# Substitutions in a minibinder against a Pallidibacillus glutaredoxin family protein

The target was a glutaredoxin family protein from Pallidibacillus.

Target sequence: MVELILYAREGCHLCEEAELQLKVLQTSFPFNVKQIDIETDDQLNLKYGLSIPVIEYKGQVIQEGKIDTGKLILILQKIMEDNGCTI

Starting binder sequence: QPSVKEIMLLIYKRIKKVYNSDDDEIAELLKKIPQVIAEIPETPETEKMMKIAAILLLMIYQFIKNNKGGSRRSRRRLRRRLRRLLRRLRRLRR

Predicted complex (target, then binder):
Amino acid sequence: MVELILYAREGCHLCEEAELQLKVLQTSFPFNVKQIDIETDDQLNLKYGLSIPVIEYKGQVIQEGKIDTGKLILILQKIMEDNGCTI
Amino acid sequence: QPSVKEIMLLIYKRIKKVYNSDDDEIAELLKKIPQVIAEIPETPETEKMMKIAAILLLMIYQFIKNNKGGSRRSRRRLRRRLRRLLRRLRRLRR
Repeated sequence: MVELILYAREGCHLCEEAELQLKVLQTSFPFNVKQIDIETDDQLNLKYGLSIPVIEYKGQVIQEGKIDTGKLILILQKIMEDNGCTI
Repeated sequence: QPSVKEIMLLIYKRIKKVYNSDDDEIAELLKKIPQVIAEIPETPETEKMMKIAAILLLMIYQFIKNNKGGSRRSRRRLRRRLRRLLRRLRRLRR
């Protein structure tokens, strides 16, 4: 099962938007989301604090900040093809 | 665990928070969305099309947020997208 990591923090409006986008896309694409609060790790806060929300797949950032649904769909389609998943 | 209908209704609630006008054609189109969603039978056939509709509704939400000035062109595009969405949803009621 494809797993995406969402780096976020509480009180982040863009993060709440990303959470909604991922929830909607999960109805059409088979993936799991692991949400990590960057406030729990000083190194994550240093790395991503100015970029959140950050969506990461297999260690690579696929989008950050203001998440564009159309671009995210294209990326997800590629990920699903690479993993032999049908949509 | 939420159903596709529940997800669409969550998106609708977000749209209502950002679209403040109550008495224009767009507001009237928006009011029809939850009623039409409620009337759709939940079958495997409708579920597939409802997933597409949920994505379309999400994109409408983002369009509204990105075009908060309410230009004449953006309002025309919004009306067209809403009418198209409603047409798709109404076909699923049968």

All structures and binding outcomes described here were predicted by computation, and none was measured experimentally.

## Arg14→Lys

Carrying Arg14→Lys, the binder was predicted to attach about as firmly as the starting design, which remained the baseline. In the binder's first helix, Arg14 had formed a salt bridge with target Glu17 and rested against target Leu20. Lysine kept only the Leu20 contact, suggesting that this salt bridge was dispensable.

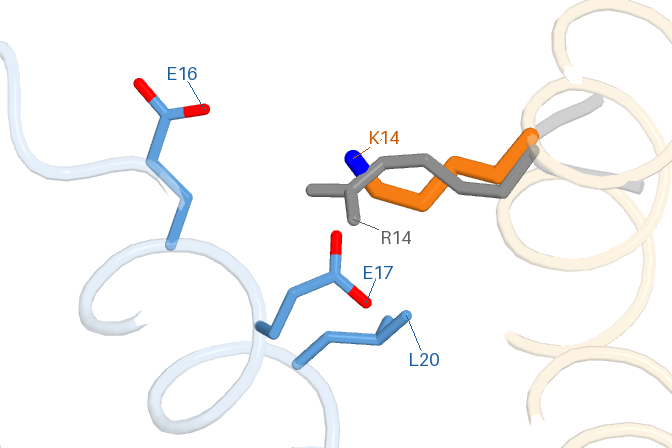
Arg14→Lys near target Glu16, Glu17 and Leu20, with the old side chain in gray, the new one in orange and target residues in blue. Here and below, any dashes link polar atoms that lie close in one sampled model; a bond that most other predictions lack is treated as absent in the text.

## Tyr61→Lys and Gln62→Phe

The binder was changed by Tyr61→Lys and Gln62→Phe, and a severe impairment of predicted binding followed. In the third helix, Tyr61 had lain against target Glu17 and Leu20 and hydrogen-bonded to Glu17, while Gln62 had hydrogen-bonded to target Thr69. The mutant could not be placed reliably on the target, so its contacts offered no explanation.

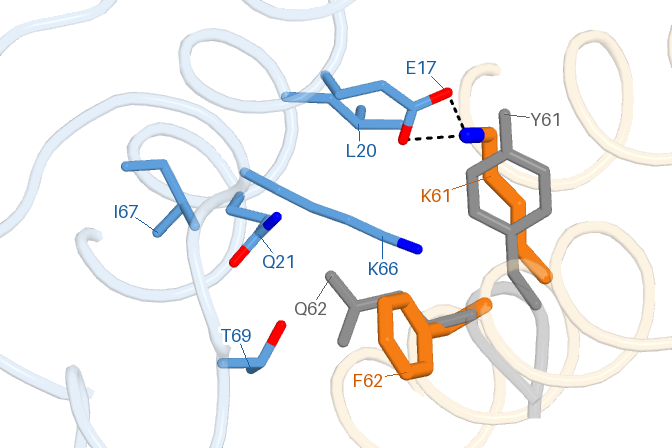
Tyr61→Lys and Gln62→Phe near target Glu17, Leu20, Gln21 and Thr69.

## Ile55→Leu and Gln62→Met

With Ile55→Leu and Gln62→Met, the complex was expected to form less readily. Ile55, in the third helix, had sat against target Leu25, whereas leucine only grazed Val24 and Leu25. Methionine gave up the hydrogen bond to target Thr69, and binder Arg14 and Tyr61 lost their polar links to target Glu17. Either substitution could have loosened the fit.

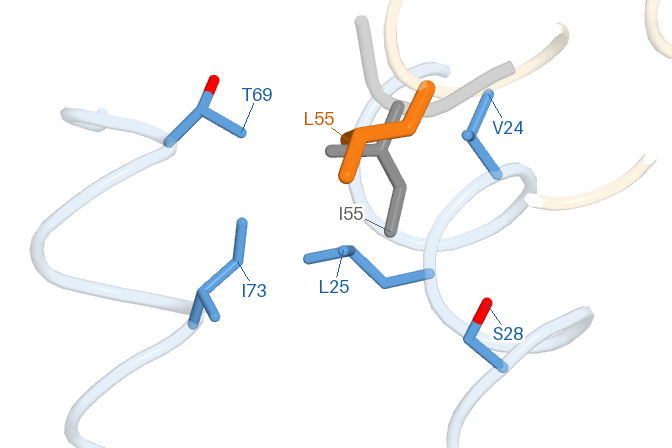
Ile55→Leu near target Val24, Leu25 and Ile73.

## Ala54→Met and Gln62→Tyr

The computed outcome of Ala54→Met and Gln62→Tyr was a large loss of target engagement. In the third helix, Ala54 had only brushed target Val24, while methionine pressed against Val24 and Thr27. Tyrosine exchanged the hydrogen bond to target Thr69 for bonds and packing with Glu17 and Gln21. However, binder Ile7 lost contact with target Val24, and binder Tyr61 with target Leu20. The added bulk may have displaced more useful contacts than it created.

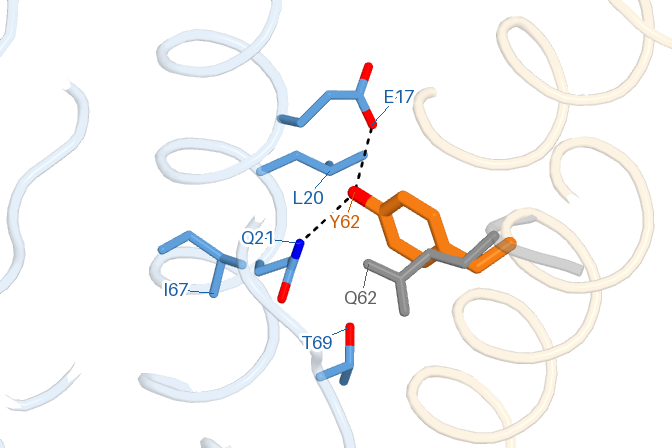
Gln62→Tyr near target Glu17, Gln21 and Thr69.

## Pro2→Val

Predicted binding of the Pro2→Val mutant was roughly on a par with the baseline, which was retained. Pro2, in a loop at the binder's amino terminus, had made glancing contact with target Lys23, and valine made no lasting contact. The position appeared peripheral.

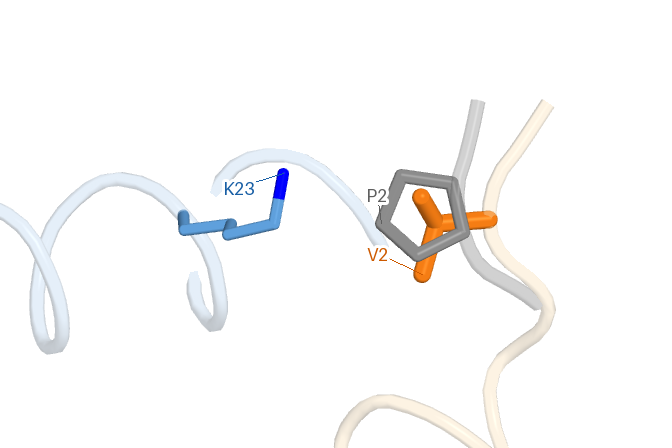
Pro2→Val near target Lys23.

## Leu58→Ala

Leu58→Ala, considered next, greatly worsened modelled binding. From the third helix, Leu58 had nestled among target Leu20, Gln21, Val24 and Thr69, whereas alanine reached only Val24. Binder Ile55 and Tyr61 also lost their packing with target Leu25 and Leu20, respectively. New hydrogen bonds from binder Gln62 to the backbone of target Ile67 and Thr69 did not compensate. Leucine therefore seemed to anchor the nonpolar centre of the interface.

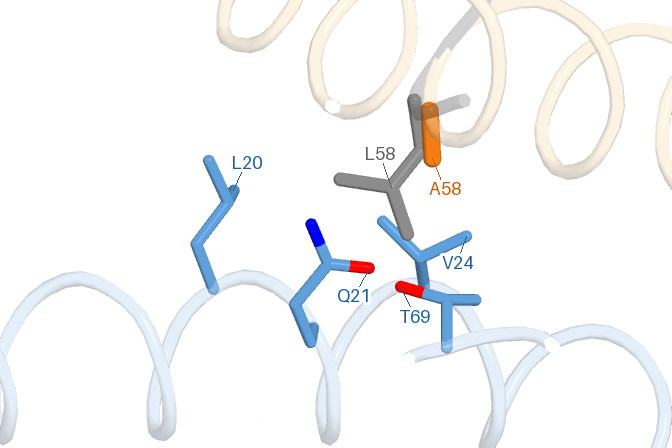
Leu58→Ala near target Leu20, Gln21, Val24 and Thr69.

## Ile55→Val and Tyr61→Phe

Bearing Ile55→Val and Tyr61→Phe, the binder was predicted to attach far less firmly. The shorter valine only skimmed target Leu25 and nearby Val24 and Ile73. Phenylalanine stayed against target Glu17 but lacked the hydroxyl to bond with it, and it no longer met Leu20. Binder Arg14 and Leu58 also left Leu20, and Arg14 lost its salt bridge. Although binder Ile11 gained contact with Leu20 and Gln62 bonded to the target backbone, the pair apparently unsettled the interface.

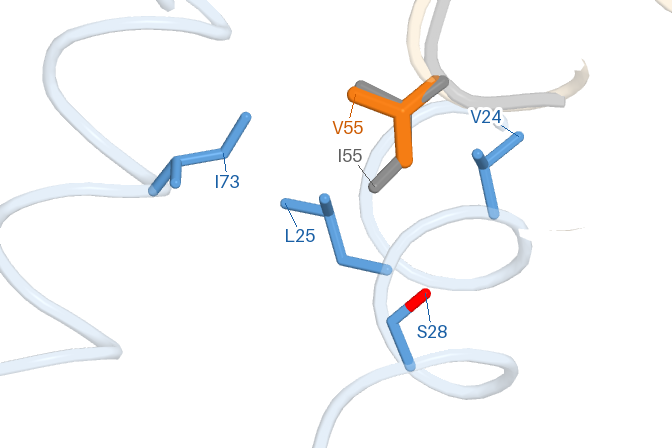
Ile55→Val near target Val24, Leu25 and Ile73.

## Ile7→Ala and Leu58→Tyr

The substitutions Ile7→Ala and Leu58→Tyr were followed by a marked impairment of computed binding. Ile7, in the first helix, and Leu58 had both leaned on target Val24. No dependable arrangement emerged for the mutant complex. A gap at position 7 or crowding at position 58 was plausible, but neither could be established.

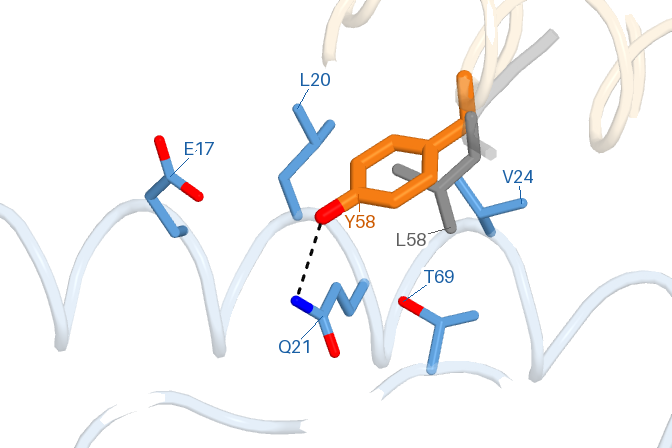
Leu58→Tyr near target Leu20, Gln21, Val24 and Thr69.

## Ile11→Tyr and Gln62→Thr

After Ile11→Tyr and Gln62→Thr, the complex was expected to form much less readily. Ile11, in the first helix, had rested on target Val24, and Gln62 had bonded to target Thr69. The mutant's position on the target was too uncertain to interpret. Tyrosine may have been too large, or threonine too short.

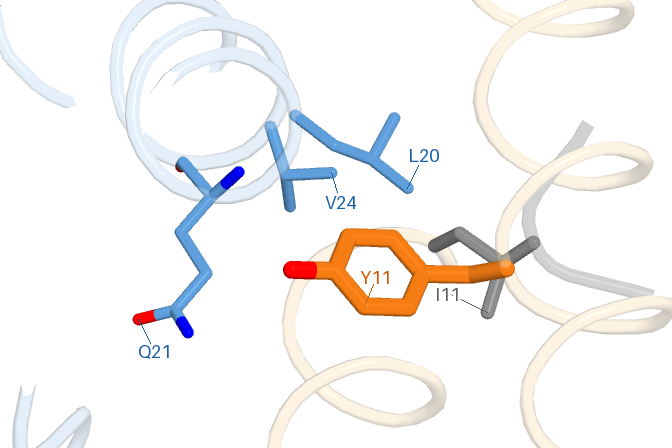
Ile11→Tyr near target Leu20, Gln21 and Val24.

## Ile11→Val

The predicted outcome of Ile11→Val was an improvement in engagement, and this mutant became the baseline. Where isoleucine had pressed on target Val24, valine met Leu20 and Val24 only lightly, and neighbouring binder Leu10 gained packing against target Leu20. The smaller side chain may have let the first helix settle more favorably.

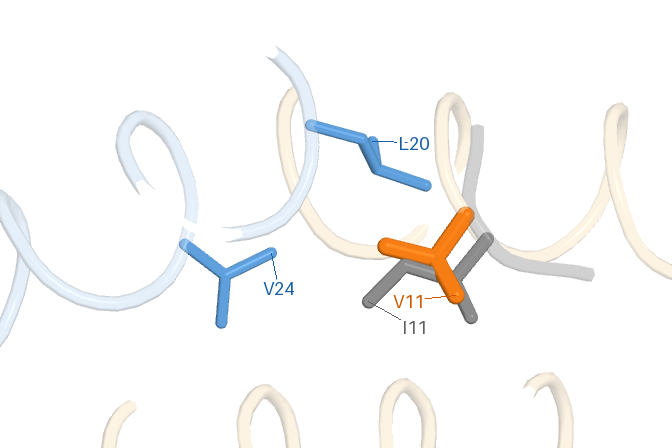
Ile11→Val near target Leu20 and Val24.

## Tyr61→Lys

For the Tyr61→Lys mutant, modelled binding showed a loss relative to the new baseline. Lysine replaced the hydrogen bond to target Glu17 with a salt bridge and still met Leu20, but binder Arg14 lost its own bridge to Glu17. Gains by binder Leu10, Leu58 and Gln62, with target Lys23, Thr69 and the Ile67 backbone respectively, were insufficient. Tyrosine probably suited this site because it combined a broad ring with a hydrogen-bonding tip.

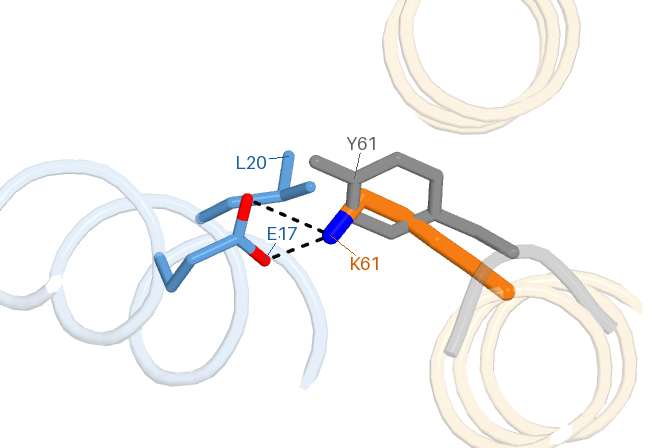
Tyr61→Lys near target Glu17 and Leu20.

## Met59→Val

Met59→Val left predicted binding essentially unchanged and was not kept. Met59, in the third helix, had only grazed target Thr69 and Ile73, and valine made no consistent contact. Methionine had apparently contributed little.

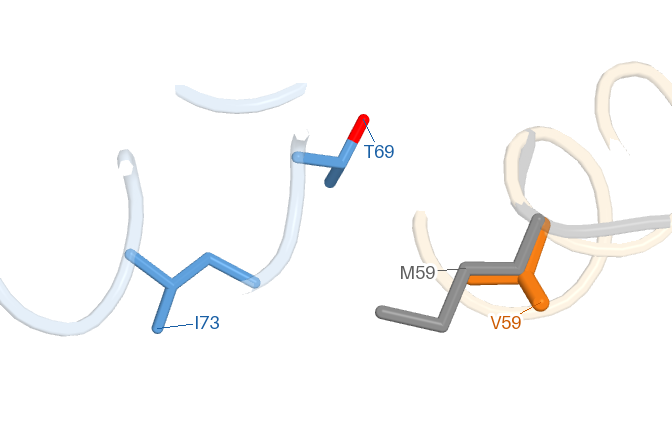
Met59→Val near target Thr69 and Ile73.

## Val11→Trp

Carrying Val11→Trp, the binder was expected to attach far less firmly. Valine had lain lightly against target Leu20 and Val24, whereas the tryptophan mutant had no reliably defined binding mode. Together with the gain from valine and the loss in the tyrosine-containing pair, this suggested little room at position 11.

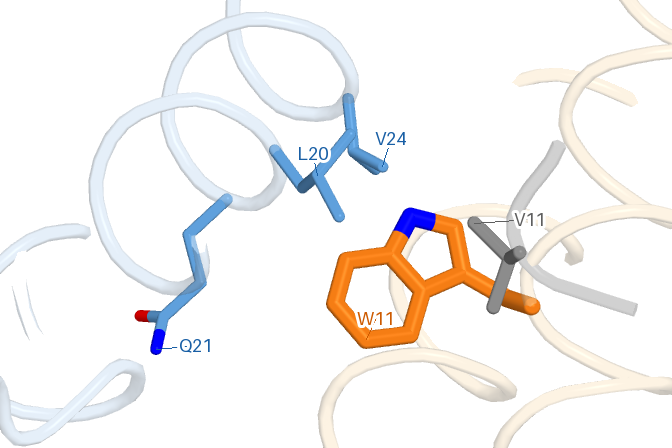
Val11→Trp near target Leu20, Gln21 and Val24.

## Ile7→Val and Met59→Phe

The binder was changed by Ile7→Val and Met59→Phe, and predicted binding was enhanced, making this mutant the baseline. Val7 kept the contacts that isoleucine had by then made with target Val24 and Thr27, and added Lys23, which binder Leu10 also reached. Phe59 lay against target Thr69, which methionine had only brushed. A closer seating of the first helix, the added aromatic surface, or both could have been responsible.

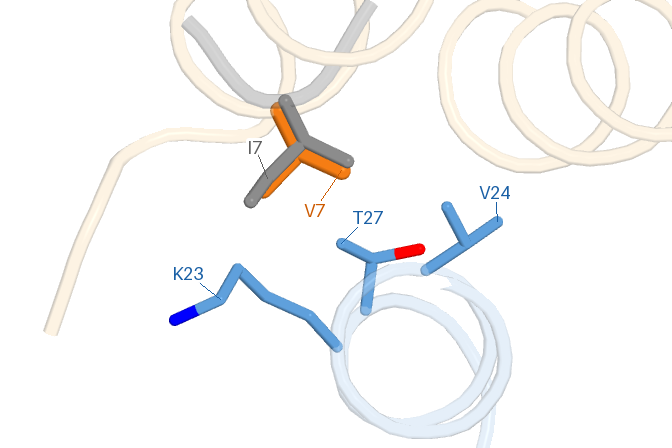
Ile7→Val near target Lys23, Val24 and Thr27.

## Lys68→Leu

With Lys68→Leu, the complex was computed to form about as readily as before, and the baseline stood. Neither side chain at this binder loop position made persistent contact with the target, consistent with the indifference to charge.

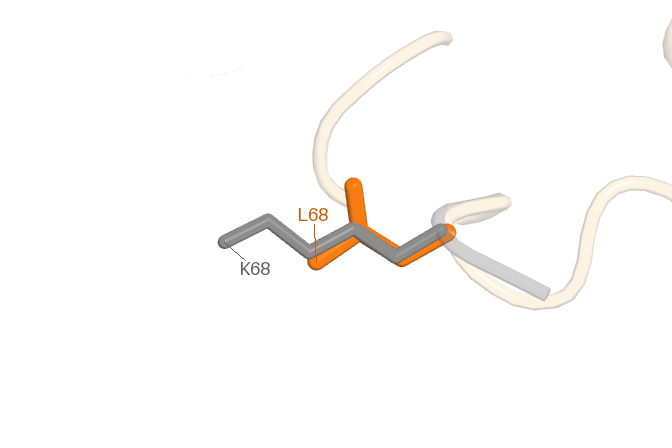
Lys68→Leu, with no target residue close enough to be drawn.

## Arg14→Lys in the Val7, Val11, Phe59 background

The predicted outcome of Arg14→Lys in this background was no appreciable change, and arginine was retained. Lysine again lost the salt bridge to target Glu17 while staying against Leu20. The long nonpolar stem common to both side chains may have sufficed.

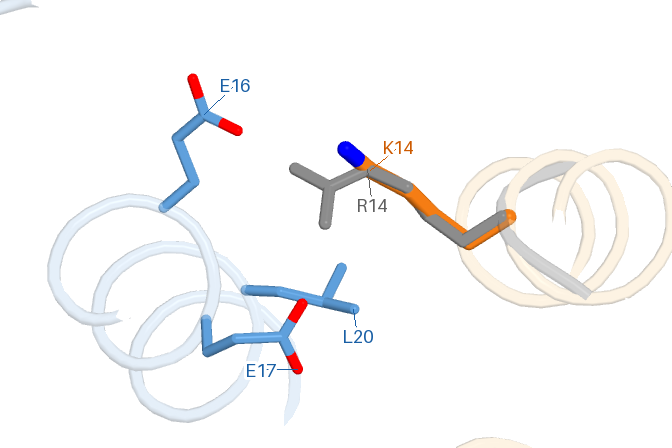
Arg14→Lys near target Glu16, Glu17 and Leu20.

## Asn66→Asp

Modelled binding of the Asn66→Asp mutant approximately matched the baseline, which was kept. Binder Asn66, in the third helix, had hydrogen-bonded to Lys66 in a target loop, and aspartate turned this into a salt bridge. The cost of shedding water from the charges may have offset their attraction.

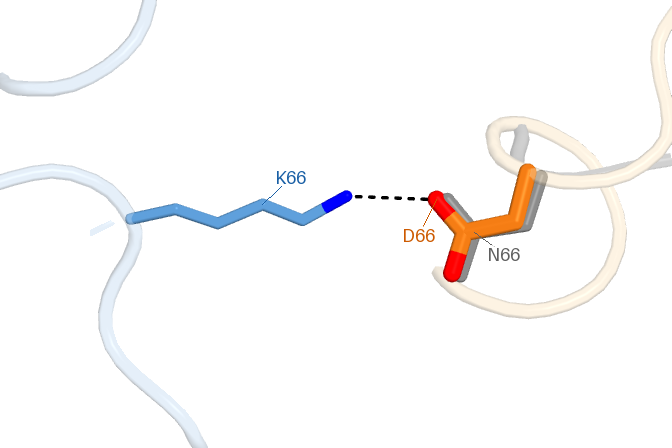
Binder Asn66→Asp near target Lys66.

## The final design and the preferences of the target

The best design carried Ile7→Val, Ile11→Val and Met59→Phe. Its predicted binding was far better than that of the starting design, and its interface was modelled with confidence.

Final binder sequence: QPSVKEVMLLVYKRIKKVYNSDDDEIAELLKKIPQVIAEIPETPETEKMMKIAAILLLFIYQFIKNNKGGSRRSRRRLRRRLRRLLRRLRRLRR

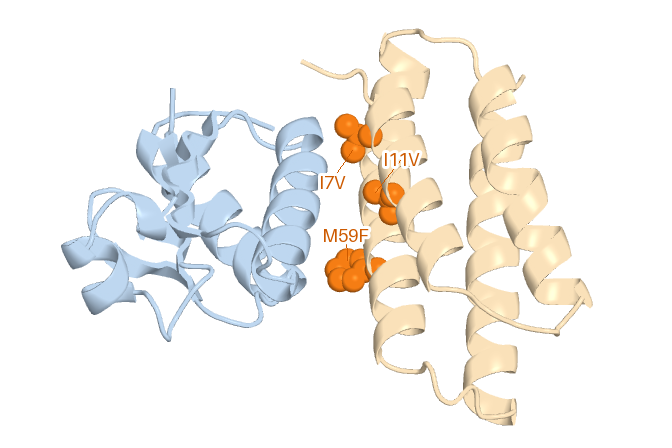
The final complex, with the target in pale blue, the binder in pale orange and the side chains that differ from the start as orange spheres.

The predictions favored well-fitted nonpolar side chains over the target helix bearing Leu20, Val24 and Leu25. Binder Leu58 was central, flanked by Ile55 against target Leu25 and Leu10 against target Leu20 and Lys23. Position 11 preferred the small valine, while Val7 and Phe59 were favored as a pair.

Around this core, the favored design kept binder Tyr61, Arg14 and Lys65 on target Glu17, Gln62 on target Thr69, Lys51 on target Thr27 and Asn66 on target Lys66. Position 61 preferred tyrosine to lysine, whereas position 14 accepted lysine and position 66 aspartate. Lys51 and Lys65 were never varied.

The predictions argued against bulky aromatics at position 11, truncation of Leu58 and adding salt bridges for their own sake. Every mutant that replaced Ile55 or Gln62 also fared worse, although each carried a second substitution, so the case for preserving these residues was less certain.